# Reshaping a Nanobody Interface with a Knr4/Smi1-like Protein

The target was a Knr4/Smi1-like domain-containing protein from Bacillales, possibly a single domain of the full protein. Its binding site spanned helices, strands and loops, and combined hydrophobic side chains with charged and polar ones.

Target sequence: MEIQKESIIYPIPDKNLITRVEESFEIKFPIDFTDFILKNNGAVPITGFFQYKSNRYVVDRFLCLLDNPGENDRGMYDIKVVFSQLDERIISDEDSTGAELVPFTALFAGNFVCLDYSESKTNPTICIWYNEDSGEFEPVTEKIADNVNDFLSMLEE

Starting binder, a nanobody of 119 residues: QWQLVESGGGLVQAGGSLRLSCTASGFIFSRSSFGWYRQTAGNEREWVAFISSGGGTIYADSVKGRFTISRDNAKNTVYLQMNSLKPEDTAVYYCATNDFSPDTPTVYWGQGTPVTVSS

Backbone model:
């Protein structure tokens, strides 16, 4: 999988930022995710589509982690900003204090690929969250991969 | 206000060509990605082609080698050049873009332009 290098969003997150995001979401990012984001923060893939079952999906871009998204002209692509914008539509339990779904890839037409922490706070699976089908406290998802590296290997030319 | 307007559809014989246009207003066009979709009656919209803000292109297998998506940032216009048309290409063609709006993540669709390919 290749990215447009000029599309990387700076500054690259450090360990302190990653830890603060993990604490805020009450989850642990897997190593394959942190390795990816440290190299490719918010990048646009050169060949960014995948097929799952009979459907084809197009990656618009990866999301990023920024310490100060409000001071960055690309801050709208920050994972925490997107999470808070999607709000109750990515939460299934209105009493929950942590994250169940953490968006990290924007698909064309408003869907997101997410880390799915619904069964583990340290060992997420990968799903698509469907914008048009999801309601407040009723997210609609479809599992597509067991981990980040398997998802990234699905991206093809 | 944000608007996408398709044009260029019509009736064409099999083997012929058409060029569709999609003009966008109310967007930062150069930062936006665009897609073409098509729809037949009673079916869901089918993705056809995508062009990124950086100009990268991706096609559905059913149109690869026959259709070309392109963009002109100076004219705020996306094109779909359709060659070697088949009756199976008959559909209403829509262009679409994401507004990465924080409060209402929204897909904007044009009104559609009908394409009929006769045998």
């Amino acid at each position: 999988m290749e990215i447009q290098k000029e599309s990387i969003i700076y500054p690259i997150p450090d360990k302190n930022l990653i830890t603060r995001v993990e604490e805020s979401f009450e989850i642990k990012f897997p190593i394959d995710f942190t390795d990816f984001i440290l190299k490719n923060n918010g990048a646009v893939p050169i060949t960014g589509f995948f097929q799952y079952k009979s459907n084809r999906y197009v990656v618009d871009r990866f999301l990023c982690l920024l310490d100060n998204p409000g001071e960055n002209d690309r801050g709208m692509y920050d994972i925490k900003v997107v999470f808070s914008q999607l709000d109750e539509r990515i939460i299934s339990d209105e009493d929950s204090t942590g994250a169940e779904l953490v968006p990290f890839t924007a698909l064309f037409a408003g869907n997101f690929v997410c880390l799915d922490y619904s069964e583990s706070k340290t060992n997420p699976t990968i799903c698509i969250w469907y914008n048009e089908d999801s309601g407040e406290f009723e997210p609609v998802t479809e599992k597509i991969a067991d981990n980040v590296n398997d998802f990234l290997s699905m991206l093809e030319e | 206000q944000w608007q996408l307007v398709e044009s260029g559809g019509g009736l064409v014989q099999a083997g012929g060509s058409l060029r569709l246009s999609c003009t966008a207003s109310g967007f930062i066009f150069s930062r936006s990605s665009f897609g073409w979709y098509r729809q037949t009656a009673g079916n869901e919209r089918e993705w056809v082609a995508f062009i990124s803000s950086g100009g990268g292109t991706i096609y559905a297998d059913s149109v690869k080698g026959r259709f070309t998506i392109s963009r002109d940032n100076a004219k705020n216009t996306v094109y779909l050049q359709m060659n070697s048309l088949k009756p199976e290409d008959t559909a209403v063609y829509y262009c679409a873009t994401n507004d990465f709006s924080p409060d209402t993540p929204t897909v904007y669709w044009g009104q559609g332009t009908p394409v009929t390919v006769s045998s």

All structures and effects on binding described here came from computation, not experiment. Residues are numbered sequentially along each chain rather than by an antibody scheme.

In the starting model, the binder used its three complementarity-determining regions (CDRs) and part of its framework. Binder Tyr37, Phe50 and Asn98 gathered around target Phe108, while CDR3 reached the target's helices. Each candidate was made from the baseline, meaning the best design so far, and compared with it.

## 1. Asp103Glu

Asp103 in CDR3, which made a backbone hydrogen bond to target Gln85, was lengthened to glutamate. Once Asp103Glu was introduced, the predicted interaction remained about the same, and the baseline was kept. Glu103 made the same bond, as might be expected of a backbone contact.

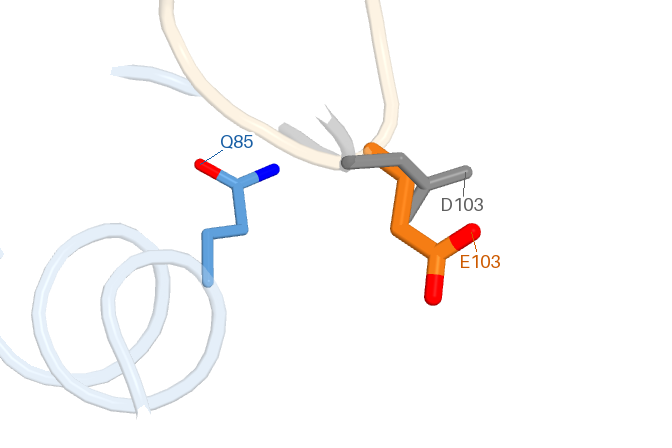
Asp103Glu near target Gln85, with the old side chain in gray, the new one in orange and the target in blue. The close-ups each come from a single predicted structure, whose polar contacts are dashed; the description keeps to bonds found in a majority of the models.

## 2. Thr97Arg

Thr97 in CDR3, which only grazed target Phe108, became arginine. The Thr97Arg variant was predicted to bind far less strongly and was discarded. No reliable binding pose emerged. The long, charged side chain may have disturbed the base of CDR3.

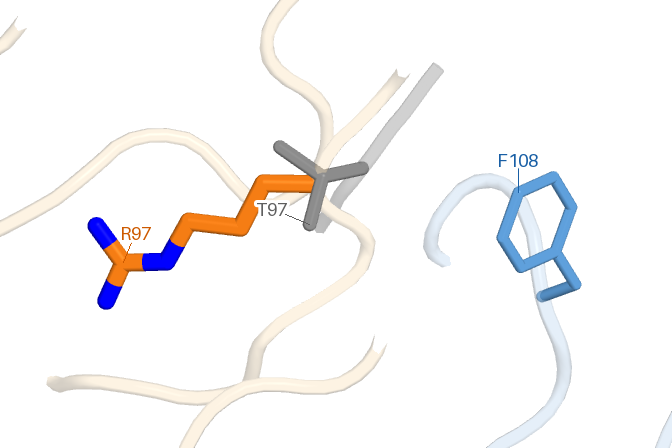
Thr97Arg beside target Phe108.

## 3. Ser33Asn and Asn98Glu

This candidate combined Ser33Asn in CDR1 with Asn98Glu in CDR3. Ser33 had hydrogen-bonded to target Asp60, while Asn98 had rested on target Phe108 and bonded to the backbone of Leu107 and Gly110 on either side.

The binder carrying both mutations fell far below the baseline in predicted binding and was dropped. It could not be placed with confidence. Disrupted hydrogen bonds were a plausible cause, although neither mutation could be blamed individually.

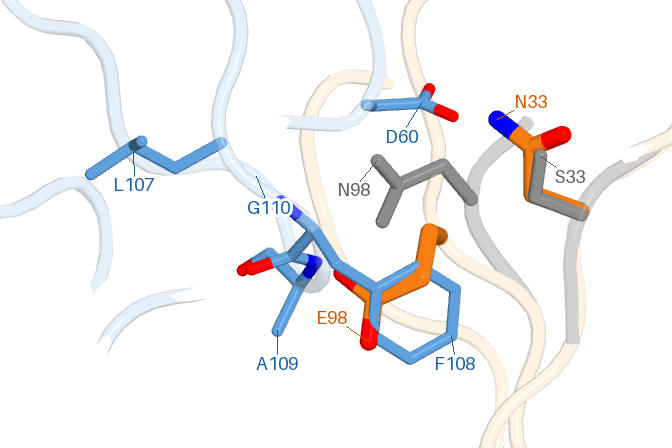
Ser33Asn and Asn98Glu laid onto the earlier pose, with target Asp60 and Leu107 through Gly110.

## 4. Arg31Asp

Arg31 in CDR1, in marginal contact with target Asp73, was changed to the oppositely charged aspartate. Introducing Arg31Asp improved predicted binding, and this candidate became the baseline. Asp31 formed a salt bridge with target Arg74, suggesting that this part of the site preferred a negative partner despite the neighboring aspartate.

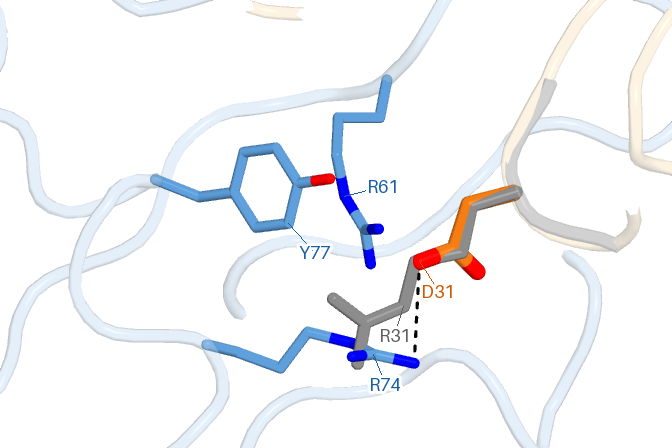
Arg31Asp with target Arg61, Arg74 and Tyr77, the old binder laid onto the new pose.

## 5. Thr57Tyr

Thr57 in CDR2, which had no consistent target contact, became tyrosine. With Thr57Tyr, the binder was expected to bind about as strongly, so the baseline stood. The ring merely brushed target Phe49 and probably buried too little surface to matter.

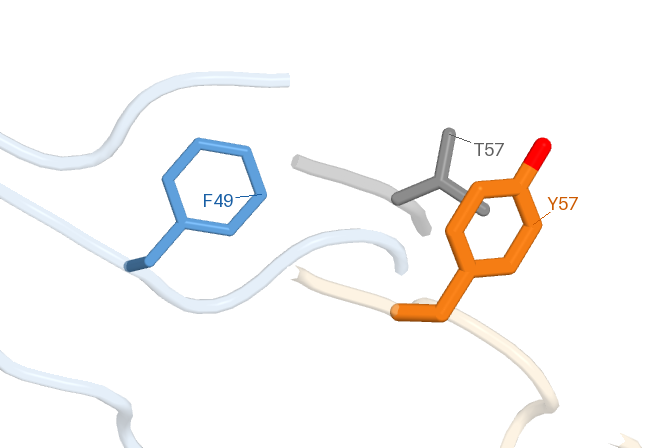
Thr57Tyr near target Phe49.

## 6. Gly54Asp and Ala96Gly

Gly54Asp in CDR2 was paired with Ala96Gly in CDR3. The original residues had lightly touched target Gln4 and Phe108, respectively. Once both mutations were introduced, the modelled interaction weakened, and neither was kept.

Asp54 skimmed target Gln4, Ser7 and Val44, and Gly96 still grazed Phe108. Binder Asp31 gained a backbone hydrogen bond to target Tyr77, and binder Phe50 met target Asp60. These contacts did not explain the decline.

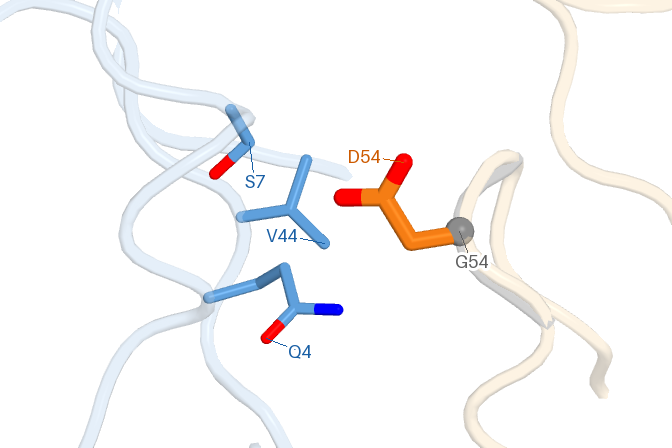
Gly54Asp with target Gln4, Ser7 and Val44, the old binder laid onto the new pose.

## 7. Phe100Val

Phe100 in CDR3, nestled among target Met76, Tyr77, Val82, Ala106 and Phe112, was replaced by valine. The Phe100Val variant was predicted to bind far more weakly and was rejected. Its pose was uncertain. Valine is hydrophobic, but it was probably too short to fill the space occupied by an aromatic ring.

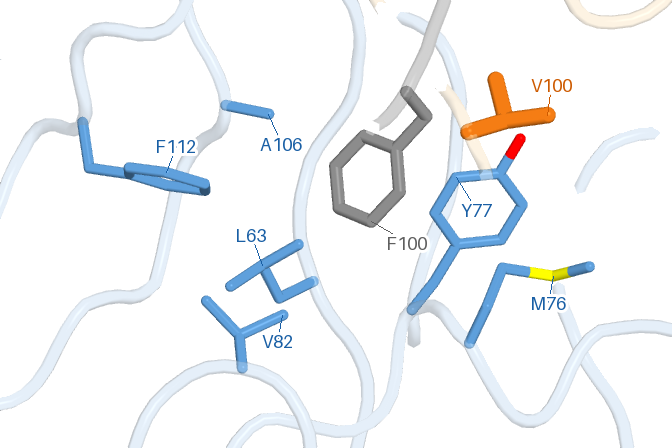
Phe100Val among target Leu63, Met76, Tyr77, Val82, Ala106 and Phe112.

## 8. Thr97Met and Asn98Val

Thr97Met and Asn98Val altered adjacent CDR3 residues. In the baseline, Thr97 grazed target Phe108, while Asn98 lay against that ring and hydrogen-bonded to the backbone of target Ala109.

The double mutant greatly underperformed the baseline in computed binding and was set aside. No dependable pose was found. Valine's side chain cannot form asparagine's hydrogen bond, but the mutation at position 97 could also have been responsible.

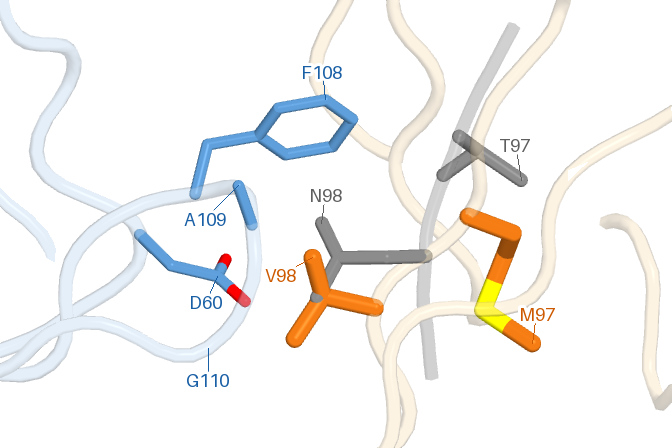
Thr97Met and Asn98Val with target Asp60, Phe108, Ala109 and Gly110.

## 9. Thr97Asn

Binder Thr97, at the fringe of target Phe108, was next changed to asparagine. Introducing Thr97Asn brought a steep decline in predicted binding, so threonine stayed. The pose was again unresolved. Because asparagine is fairly small and neutral, bulk and charge alone seemed unlikely to explain this position's sensitivity.

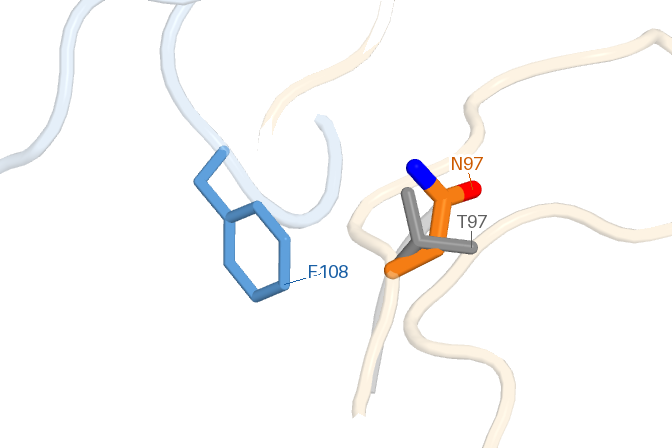
Thr97Asn laid onto the earlier pose, beside target Phe108.

## 10. Pro105Asn

Pro105 in CDR3, which in this baseline just reached target Asn131, became asparagine. With Pro105Asn, the binder was expected to bind far less strongly, and the mutation was dropped. Asn105 settled against target Gly110, a contact that did not account for the loss. A change in loop shape was one possibility.

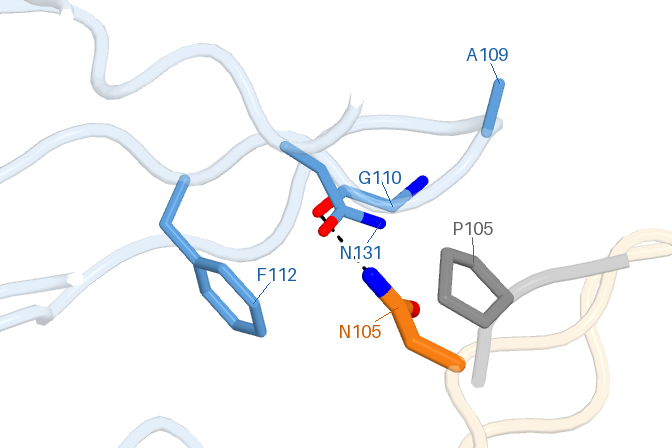
Pro105Asn with target Ala109, Gly110, Phe112 and Asn131.

## 11. Asp31Tyr and Pro105Thr

Asp31Tyr in CDR1 was combined with Pro105Thr in CDR3. Asp31 had formed the salt bridge to target Arg74, and Pro105 had brushed target Asn131.

Once the pair was introduced, the predicted interaction weakened sharply, and the baseline was retained. There was no trustworthy pose to inspect. Tyrosine could not preserve the salt bridge, but this candidate alone did not separate the two effects.

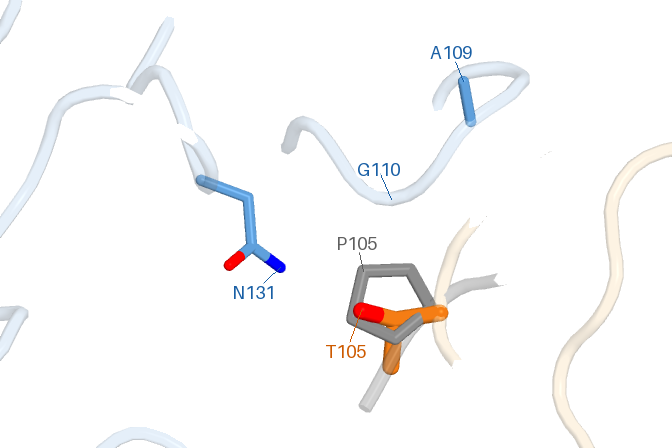
Pro105Thr laid onto the earlier pose, with target Ala109, Gly110 and Asn131.

## 12. Ser33Asp

Ser33 in CDR1, the hydrogen-bond partner of target Asp60, became aspartate. The Ser33Asp variant was computed to bind far less strongly and was discarded. Although its pose was uncertain, the chemistry suggested a reason: a hydroxyl that could donate a bond to Asp60 had become a carboxylate that would repel it.

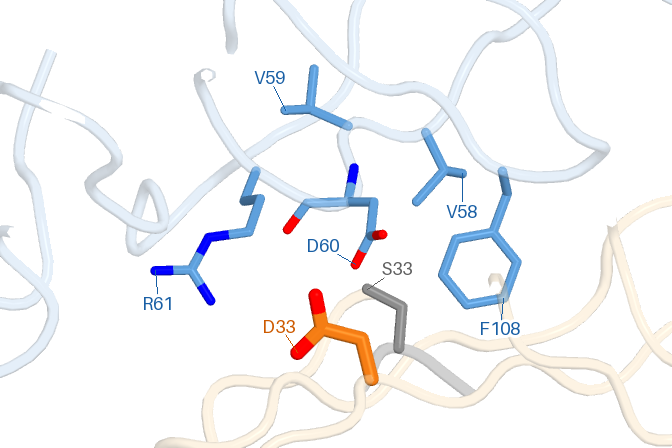
Ser33Asp with target Val58, Val59, Asp60, Arg61 and Phe108.

## 13. Ile51Leu and Pro105Ala

Ile51Leu in CDR2 accompanied Pro105Ala in CDR3. Ile51 had no lasting target contact, and Pro105 only a faint one with target Asn131. The binder carrying both underperformed the baseline in predicted binding and was not kept.

Leu51 likewise made no steady contact, while Ala105 skimmed target Gln85, Leu86, Gly110 and Phe112. Altered packing within the binder or a looser CDR3 could have contributed.

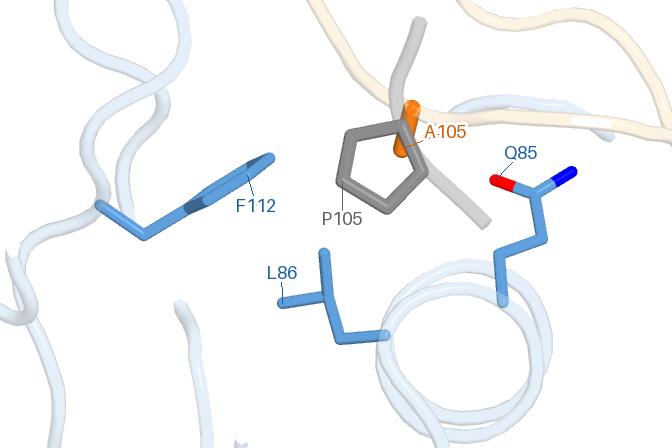
Pro105Ala with target Gln85, Leu86 and Phe112, the old binder laid onto the new pose.

## 14. Pro105Thr

Pro105Thr was now made alone, replacing the CDR3 proline that grazed target Asn131. Introducing it improved predicted binding, and it joined Arg31Asp in the baseline.

Thr105 hydrogen-bonded to target Gln85 and packed against Gln85 and Phe112. Binder Tyr37 gained a bond to the backbone of target Ala109 and binder Phe50 met target Asp60, although binder Asn98 lost its packing on target Phe108. Threonine's compact pairing of hydroxyl and methyl groups probably suited this mixed surface better than asparagine or alanine. The result also implicated Asp31Tyr, alone or in combination, in the decline of candidate 11.

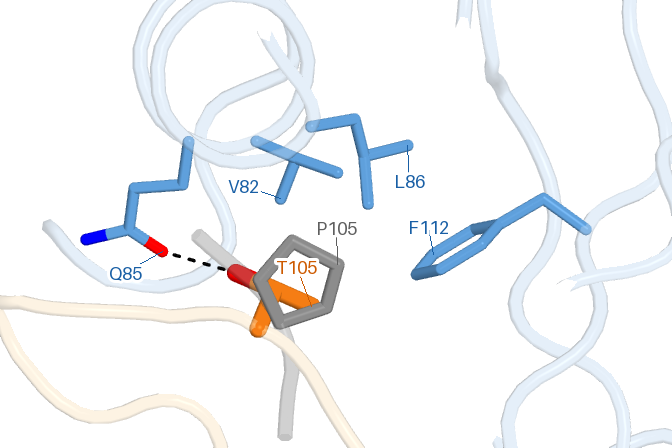
Pro105Thr with target Val82, Gln85, Leu86 and Phe112, the old binder laid onto the new pose.

## 15. Thr97Phe

Binder Thr97, still in slight contact with target Phe108, became phenylalanine. With Thr97Phe, the binder was expected to bind far more weakly, and the baseline stood. No convincing pose emerged. Since charged, polar and aromatic replacements had all fared poorly, threonine's small, branched side chain may have been needed to support CDR3.

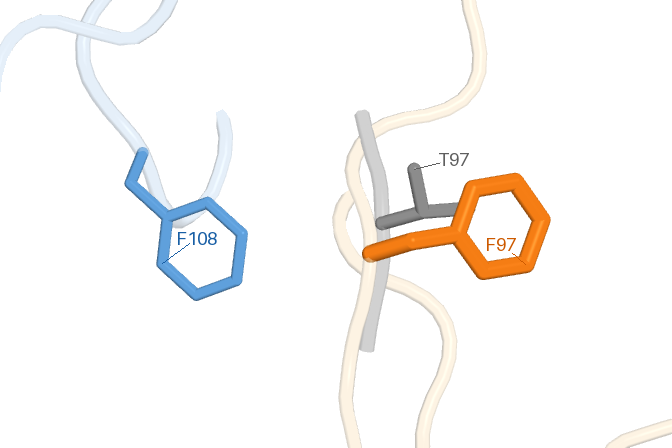
Thr97Phe beside target Phe108.

## 16. Ile58Leu

Ile58 in CDR2, which lay across target Thr47, Gly48, Phe49 and Val58, was exchanged for its isomer leucine. Once Ile58Leu was introduced, the modelled interaction weakened, so isoleucine was retained.

Leu58 kept only target Phe49 and Val58. Binder Tyr37, Phe50 and Ala96 also lost contacts, while Asn98, Thr104 and Thr105 gained some. Moving the side chain's branch point probably worsened the local fit and shifted the wider interface.

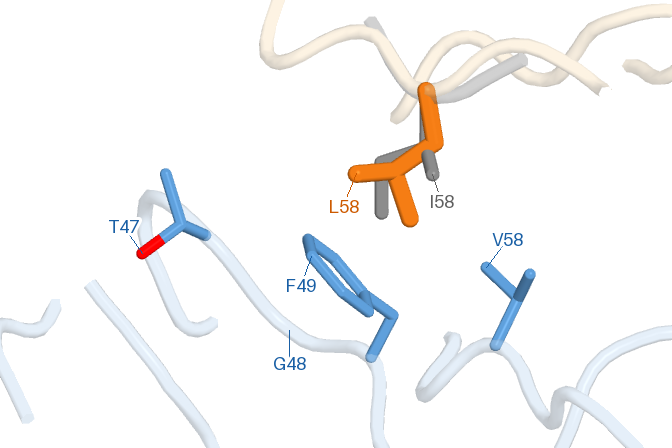
Ile58Leu with target Thr47, Gly48, Phe49 and Val58.

## 17. Phe100Tyr and Pro102Leu

Phe100Tyr and Pro102Leu were made together in CDR3. Phe100 had occupied the pocket lined by target Met76, Tyr77, Val82, Ala106 and Phe112, and Pro102 had made a backbone hydrogen bond to target Gln85. The variant was predicted to bind more strongly and became the baseline.

Tyr100 still packed against target Tyr77, Ala106 and Phe112, and traded Met76 and Val82 for Asp60. It also hydrogen-bonded to target Asp60 and the backbone of Leu107, whereas binder Leu102 made no stable contact. Elsewhere, binder Ile58, Asn98 and Thr104 gained contacts, while Tyr37 and Trp47 lost some. The added hydroxyl plausibly satisfied polar groups bordering the pocket, but neither mutation was tested alone, so the gain belonged to the pair.

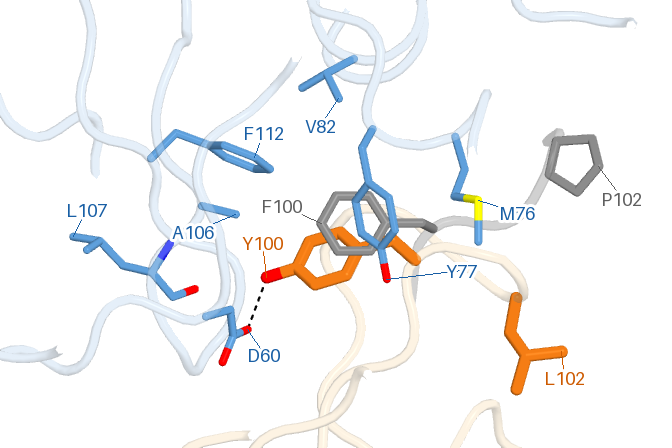
Phe100Tyr and Pro102Leu with target Asp60, Met76, Tyr77, Val82, Ala106, Leu107 and Phe112.

## 18. Thr104Tyr

Thr104 in CDR3, which rested against target Gln85 and Phe112, became tyrosine. The binder carrying Thr104Tyr fell short of the baseline in predicted binding and was rejected.

Tyr104 hydrogen-bonded to the backbone of target Met76 and packed against Met76, Val82 and Gln85. However, neither it nor binder Tyr100 now packed against target Phe112, a loss that may have outweighed the new contacts.

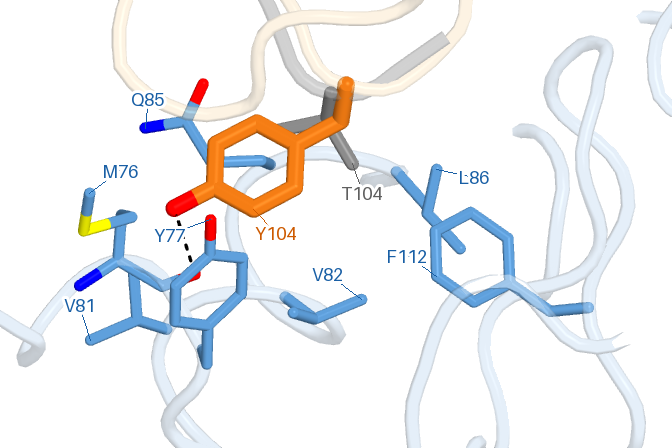
Thr104Tyr with target residues including Met76, Val82, Gln85 and Phe112.

## The final design

The best design was candidate 17, carrying Arg31Asp, Phe100Tyr, Pro102Leu and Pro105Thr. It was predicted to bind far better than the starting nanobody, and its interface was modelled with confidence.

Final sequence: QWQLVESGGGLVQAGGSLRLSCTASGFIFSDSSFGWYRQTAGNEREWVAFISSGGGTIYADSVKGRFTISRDNAKNTVYLQMNSLKPEDTAVYYCATNDYSLDTTTVYWGQGTPVTVSS

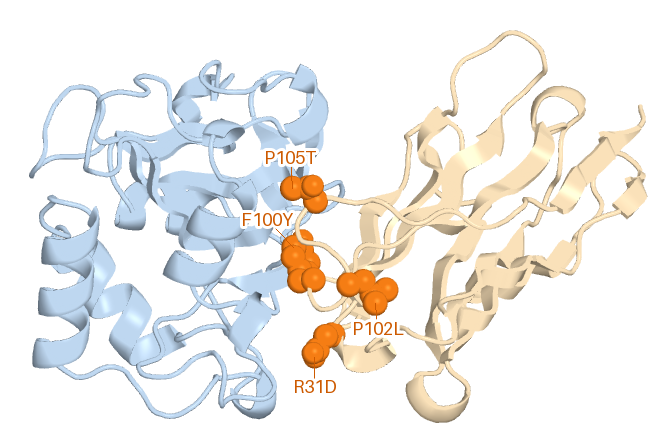
The final complex, with the target in pale blue, the binder in pale orange and the side chains that differ from the start as orange spheres.

## What the target favored in a binder

In CDR1, the predictions favored an acidic residue at position 31, where aspartate ultimately paired with target Arg61 and Arg74, and a small hydrogen-bond donor at 33, facing target Asp60. In CDR2, they preferred isoleucine to leucine at 58, against target Phe49. Binder Tyr37 and Phe50, never mutated, supplied aromatic packing around target Phe108.

In CDR3, the predictions favored an aromatic ring at 100, best as tyrosine accompanied by Leu102. Threonine was preferred at 97, 104 and 105. In the final model, Thr104 lay against target Gln85 and Phe112, while Thr105 had moved to target Trp129 and Asn131. Binder Asn98, bonded to the target backbone, also appeared worth keeping, although it was changed only in double mutants.

The predictions argued against placing a negative charge at 33, shrinking the side chain at 100, replacing Thr97, or using tyrosine at 104 or asparagine at 105. They favored matching local charge and shape over simply adding contacts.